Designing a minibinder against a Phytoplasma DUF2963 domain protein

The binder covers a surface built mostly of beta strands on the DUF2963 domain-containing protein of Phytoplasma australiense, where tyrosines and other hydrophobic side chains lie among arginines and a lysine. No binding was measured, and all structures and effects described here come from a structure prediction model.

Target sequence: MQKIKKQRNRYAEDIIEYDPTTGNKTKLIRHRRGGSKLFIKEYHPETSNLIQAIYFYPNGTKYVYIYDSQTGRRIKRTIYNKDNTIRHNQHFN

Starting binder, 93 residues: SKEKDKKRIKMLKELKKAVKKAIKAAPKFSKEELEELIEIVEELLEEFEDLYMIDDQSDEAYDLIEKVEDLMFELLTKLVDLLPEAEEEEEEQ

Backbone model:
């Protein structure tokens, strides 16, 4: 059973999901109030480390970052064009 | 507070100018400079996530946060596009 919390001010709203077993945050979605999505972040339920972040640029470009759940180190950056073709892809090791 | 708001607006205006200058200067950067500035911009974008959620800010401050954030995404995209696609046989440890 998943727990969800909403936090907002006049300009933005966060939707936060939690792992029912650990109580740790597993997902954070931010969007402008009444507007488009700004980012989606996902976290490992045991380590709490960020494992993925997706940022939505207004022109339709998407920035995707992948992280190692155990170390927190950045593994990959991928930028997608509006049509979902890859614009840039970089692996970090 | 009003005093904190004015300080943020001043900082945001200065950052806006710096980001615009960096966008224009980016084609002249070396690979090392591009990589360093990418990291700085990514770090700043993370800081802006918290800045956006401060409740006691004026509409002017929020408008500037949004404008500077958009410019920083524009800069980030340009810096990444300028990175050499060169192979890089980066070895993992």
């Amino acid at each position: 059973m998943q727990k969800i919390k909403k936090q907002r001010n006049r300009y933005a709203e966060d939707i936060i999901e939690y792992d029912p077993t650990t109580g740790n945050k597993t997902k954070l979605i931010r969007h402008r109030r009444g507007g488009s999505k700004l980012f989606i972040k996902e976290y490992h339920p045991e380590t709490s480390n960020l494992i993925q972040a997706i940022y939505f640029y207004p022109n339709g470009t998407k920035y995707v970052y992948i992280y190692d759940s155990q170390t927190g180190r950045r593994i990959k950056r991928t930028i997608y064009n509006k049509d979902n073709t890859i614009r840039h892809n970089q692996h970090f090791n | 507070s009003k005093e904190k708001d004015k300080k943020r607006i001043k900082m945001l205006k200065e950052l806006k100018k710096a980001v615009k200058k960096a966008i224009k200067a980016a084609p002249k950067f070396s690979k090392e400079e591009l990589e360093e500035l990418i990291e700085i911009v990514e770090e700043l974008l993370e800081e802006f996530e918290d800045l956006y959620m401060i409740d006691d800010q004026s509409d002017e401050a929020y408008d500037l946060i949004e404008k500077v954030e958009d410019l920083m995404f524009e800069l980030l995209t340009k810096l990444v596009d300028l990175l050499p696609e060169a192979e890089e046989e980066e070895e993992e440890q």

The binder meets the target with its second and third helices and the loop between them. Each round modifies the current lead and is compared with it. Edited residues are always the binder's, and the partners they contact are the target's.

Round 1 makes the edit P84F in helix 3, where the proline has no stable partner. The result is more likely to bind, by the model, and becomes the current lead. The new ring rests on target His88, probably extending the interface, and removing proline may also favor the helix.

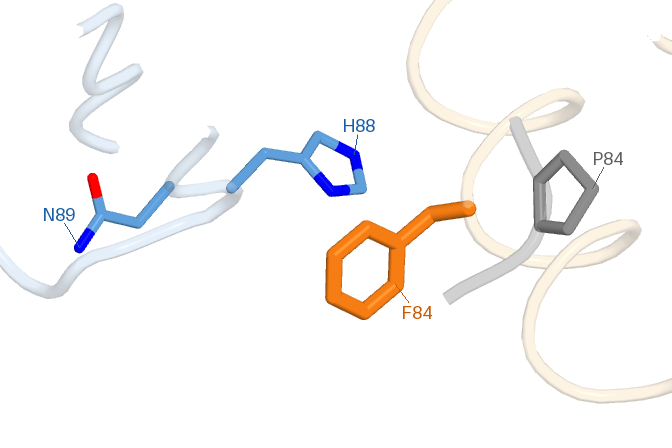
P84F near target His88 and Asn89, with the old side chain gray, the new one orange and target residues blue. Dashes in these pictures mark polar contacts in a single prediction; the discussion ignores those that don't recur across predictions.

Round 2 combines M53A, I54V, E66Q and E69Q. Met53 lies against target Arg30, Ile54 grazes Asn9, Glu66 has no regular partner, and Glu69 forms a salt bridge with Arg32. The set is predicted to weaken binding and is dropped. Positions 53 and 54 lose contact, a cost that the packing of Gln66 on Tyr11 and Arg32, and of Gln69 on Leu38, apparently cannot offset.

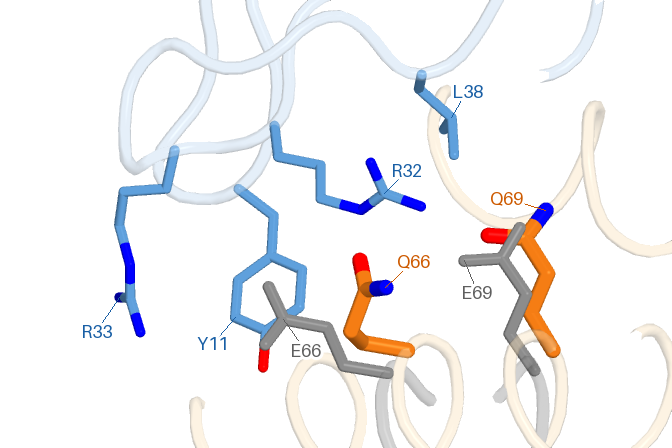
E66Q and E69Q with target Tyr11, Arg32, Arg33 and Leu38.

Round 3 brings E42S, E49D, Q57N and F73E. In helix 2, Glu42 engages target Tyr65, Arg74 and Arg77, while Glu49 engages Arg30, Phe39, Lys41 and Tyr55. Gln57 hydrogen-bonds to Arg10 through backbone, and Phe73 packs against Tyr57 and Tyr63. This design is predicted to bind far more weakly and is discarded. The binder docks differently, with Glu73 paired to Arg32 and both helix 2 networks gone, suggesting that they help fix its orientation.

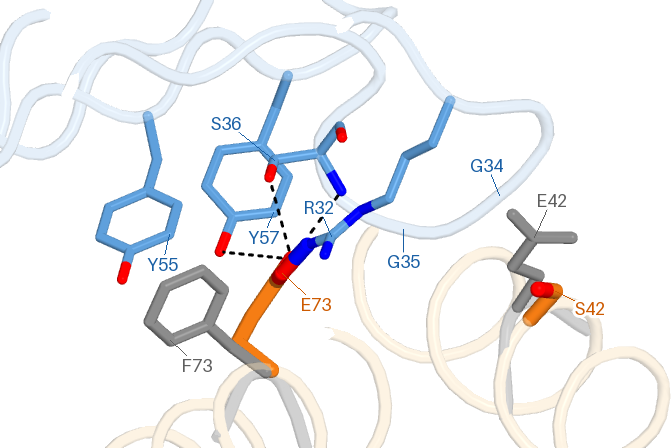
F73E and E42S, with the old binder overlaid on the new pose, near target Arg32, Gly34, Gly35, Tyr55 and Tyr57.

Round 4 tests E46R, M53Q, I54V and D63G. Glu46 has no lasting contact, Met53 and Ile54 meet target Arg30 and Asn9 as before, and Asp63 pairs with Arg33. The predicted effect is strongly deleterious, so the lead stays. The model cannot place this binder reliably. Adding an arginine and removing two acids may suit this basic surface poorly, and glycine may loosen helix 3.

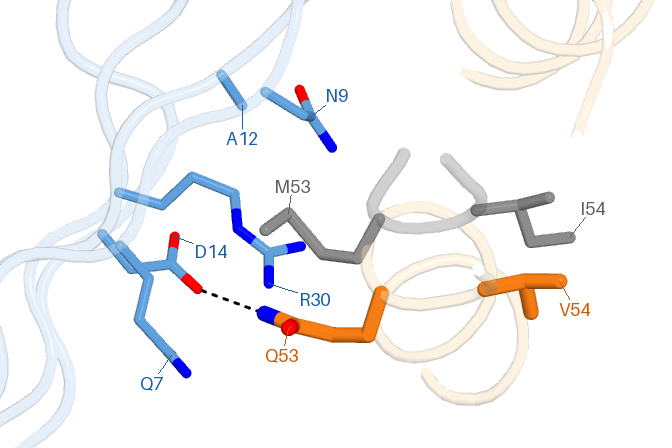
M53Q and I54V beside target Asn9, Ala12, Asp14 and Arg30.

Round 5 applies A25E, M53E, D59E and F73A. Ala25 in helix 1 has no partner, Met53 covers target Arg30, Asp59 contacts Tyr11, and Phe73 spans Tyr57 and Tyr63. Together the edits are predicted to diminish binding, and none is kept. Glu59 gains a salt bridge to Arg10, while Ala73 retains only Tyr57. Glu53 pairs with Arg30 but approaches Asp14, a possible source of repulsion.

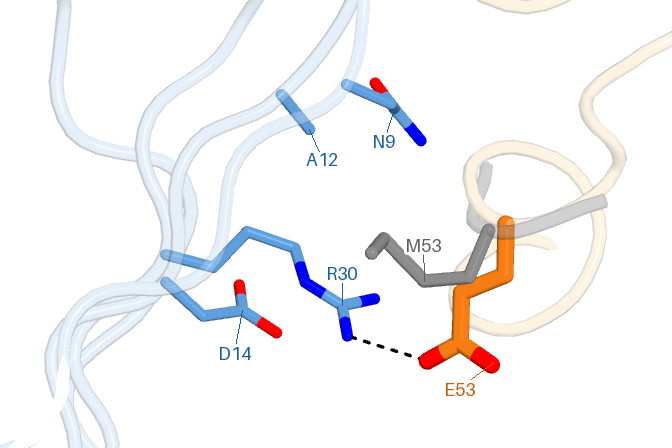
M53E with target Asn9, Ala12, Asp14 and Arg30.

Round 6 pairs M53E with E69Y, replacing the methionine on target Arg30 and the glutamate bridged to Arg32. By the model, this variant is less likely to bind, and it is set aside. Glu53 forms a salt bridge with Arg30 and Tyr69 packs against Leu38. Charge pairing may be a poor substitute for methionine's packing, although the lost Arg32 bridge could also matter.

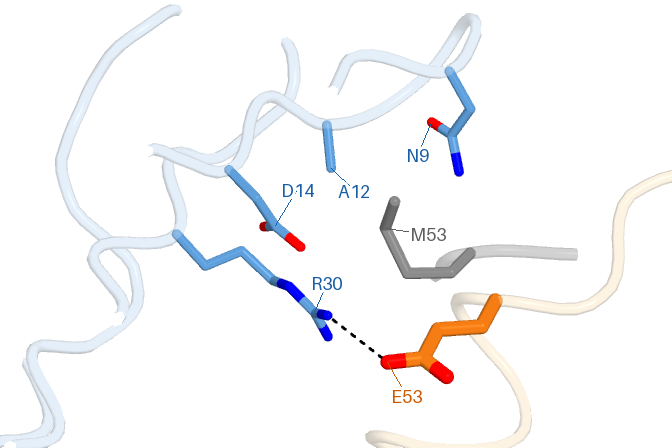
M53E near target Ala12, Asp14 and Arg30.

Round 7 introduces E49D and E69G, changing the glutamates that pair with target Lys41 and Arg32, respectively. Binding is predicted to weaken, leaving the lead unchanged. Asp49 preserves the glutamate's contacts, whereas Gly69 has none. The latter is the likelier cause, though aspartate and glycine are both poorer helix formers than glutamate.

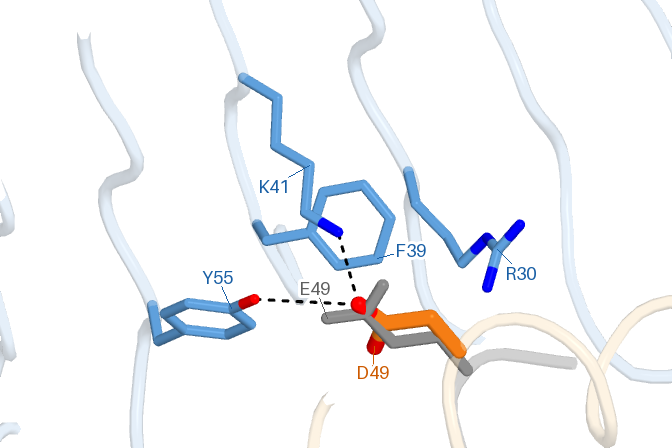
E49D among target Arg30, Phe39, Lys41 and Tyr55.

Round 8 tries E66L and F84D. Glu66 lacks a consistent partner, and Phe84 rests on target His88. The pair is predicted to be neutral and is not adopted. Leu66 just brushes Arg32, and Asp84 hydrogen-bonds to His88, so a polar contact can perhaps stand in for the ring.

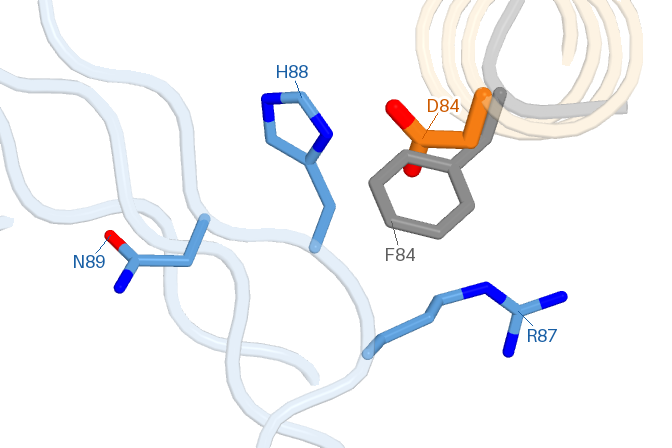
F84D beside target Arg87, His88 and Asn89.

Round 9 makes L83Y alone, at a helix 3 leucine that skims target Gln90. Predicted binding is about the same, and the lead stands. The tyrosine also only skims Gln90. Binder Phe84 gains packing there, but Tyr52 and Gln57 lose contacts elsewhere, which may cancel the gain.

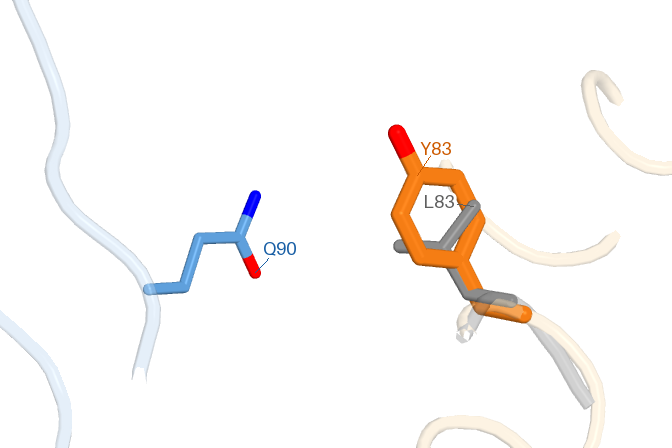
L83Y next to target Gln90.

Round 10 combines D59E, E69Y, L83Y and E87K. Asp59 contacts target Tyr11, Glu69 pairs with Arg32, Leu83 skims Gln90, and Glu87 has no partner. The combination is predicted to boost binding and becomes the current lead. Glu59 bridges to Arg33, Tyr69 packs against Leu38, and binder Phe84 again reaches Gln90, while Lys87 stays free. No single edit can be credited, but the benefit from a set containing E69Y points toward M53E as the liability in round 6.

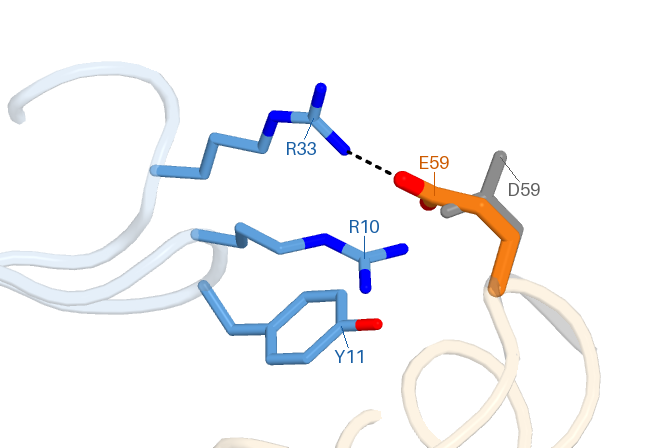
D59E with target Arg10, Tyr11 and Arg33.

Round 11 tests E49P and M53Q. Glu49 holds its network around target Lys41 and Tyr55, and Met53 contacts Asn9 and Arg30. The variant is predicted to bind more weakly and is dropped. Pro49 keeps Arg30 and Phe39 but gives up Lys41 and Tyr55, which may contribute. Gln53 still covers Arg30 and adds a hydrogen bond to Asp14, without apparent compensation.

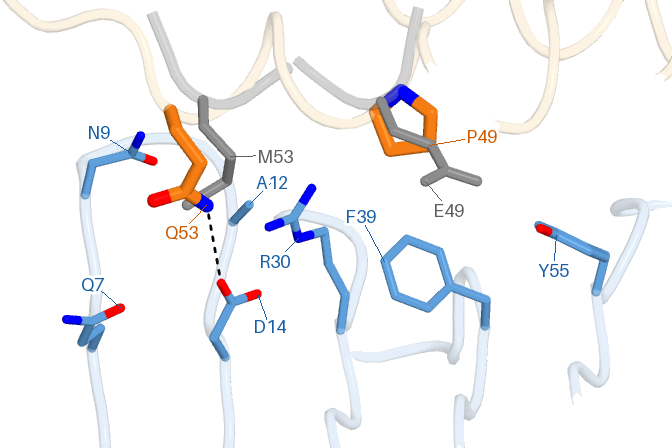
M53Q and E49P near target Asp14, Arg30, Phe39 and Tyr55.

Round 12 makes F73A and F84S. Phe73 lies against target Tyr55, Tyr57 and Tyr63, and Phe84 against His88 and Gln90. The model predicts essentially no change in binding, so the lead remains. Ala73 keeps Tyr57, binder Tyr69 now packs there too, and Ser84 hydrogen-bonds to His88. Neither phenylalanine seems essential in this setting.

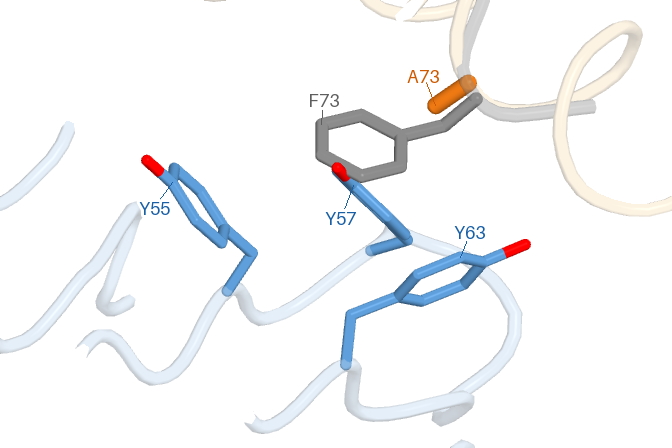
F73A facing target Tyr55, Tyr57 and Tyr63.

Round 13 couples Y69N with F84S, removing the rings on target Leu38 and on His88 and Gln90. These edits are predicted to be deleterious and are not kept. Ser84 again bonds to His88, but Asn69 finds no partner. Since F84S was tolerated in round 12, the lost tyrosine is the stronger suspect.

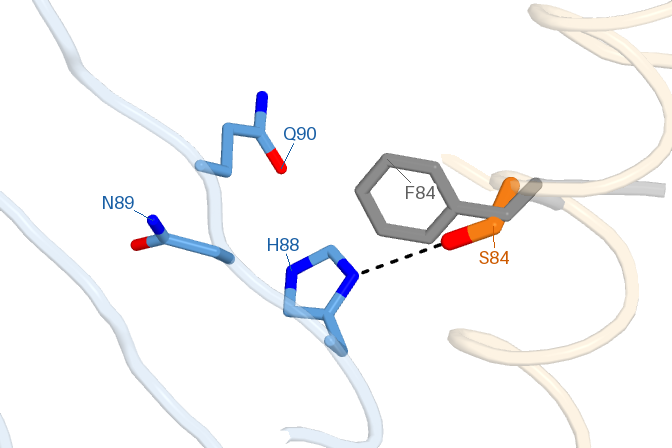
F84S with target His88, Asn89 and Gln90.

Round 14 applies Y69F and Y83L, at the tyrosines that pack against target Leu38 and graze Gln90. The model rates this design less likely to bind, and the lead holds. Phe69 retains Leu38, while Leu83 and its neighbor Phe84 both lose Gln90. That loss or the missing hydroxyl at 69 may matter, but the contacts do not settle it.

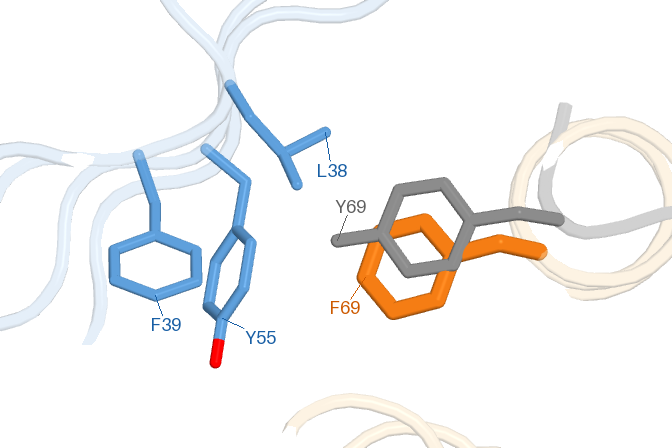
Y69F near target Leu38, Phe39 and Tyr55.

Round 15 brings F73G and V80N. Phe73 lies on target Tyr55, Tyr57 and Tyr63, and Val80 on Ile79 and His88. The pair is predicted to strengthen binding and forms the new lead. Gly73 hardly reaches Tyr57 and Tyr63, and Asn80 keeps only Ile79, so the contacts do not explain the gain. Less bulk might let helix 3 settle more comfortably.

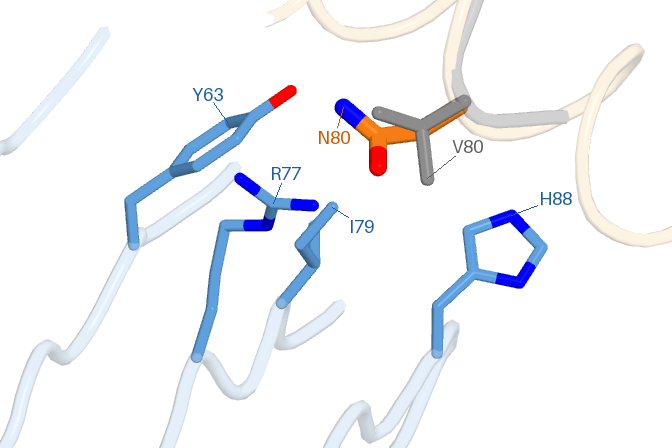
V80N among target Tyr63, Arg77, Ile79 and His88.

Round 16 makes E49Y and D50P. Glu49 engages target Arg30, Phe39, Lys41 and Tyr55, while Asp50 has no stable partner. The result is predicted to bind more tightly and takes over as the current lead. Tyr49 packs against Phe39 and Tyr55 and keeps the backbone hydrogen bond to Arg30, which Pro50 brushes. Binder Glu46 inherits the Lys41 salt bridge and Tyr55 hydrogen bond. Gaining aromatic packing while preserving those links plausibly outweighs the salt bridges lost at target Arg32 and Arg33.

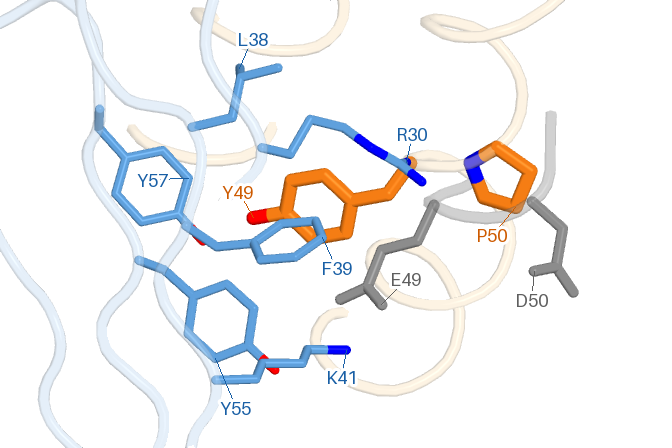
E49Y and D50P with target Arg30, Phe39, Lys41, Tyr55 and Tyr57.

The best design overall carries E49Y, D50P, D59E, E69Y, F73G, V80N, L83Y, P84F and E87K. It is predicted to bind much more tightly than the starting binder, with a confidently modelled interface.

Final sequence: SKEKDKKRIKMLKELKKAVKKAIKAAPKFSKEELEELIEIVEELLEEFYPLYMIDDQSEEAYDLIEKVYDLMGELLTKLNDLYFEAKEEEEEQ

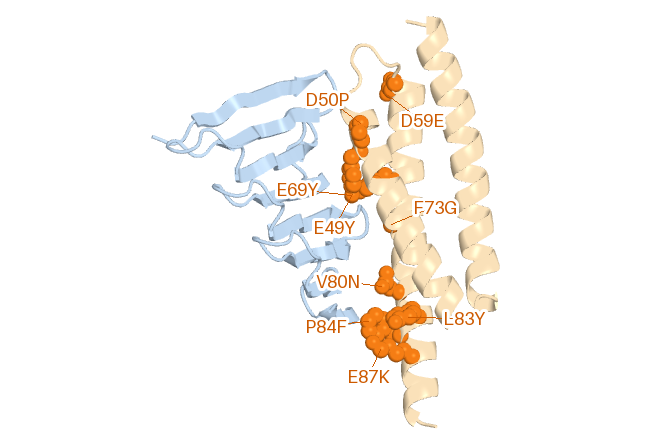
The whole final complex, with the target pale blue, the binder pale orange and side chains that differ from the start as orange spheres.

The predictions favor a binder whose acids meet the target's basic residues: Glu39 and Glu42 at Arg74 and Arg77, Glu46 at Lys41, Glu66 at Arg32, and Asp81 at Arg87. Between these, they favor tyrosine at binder position 49, over target Phe39 and Tyr55, and at 69, where it finally packs against Leu38 and residues 56 to 58 and hydrogen-bonds to the Phe56 backbone. Methionine suits position 53, spanning target Ala12 to Asp14 and Arg30; every design replacing it fares worse, though always with other edits. Binder Leu76 and Thr77 cover target Tyr63, and position 84 should reach His88, with a ring or a hydrogen-bonding side chain. Position 73 can be small. The predictions argue against small residues at 69, replacing Met53, and stripping acids from helix 2 without another residue to take over their partners.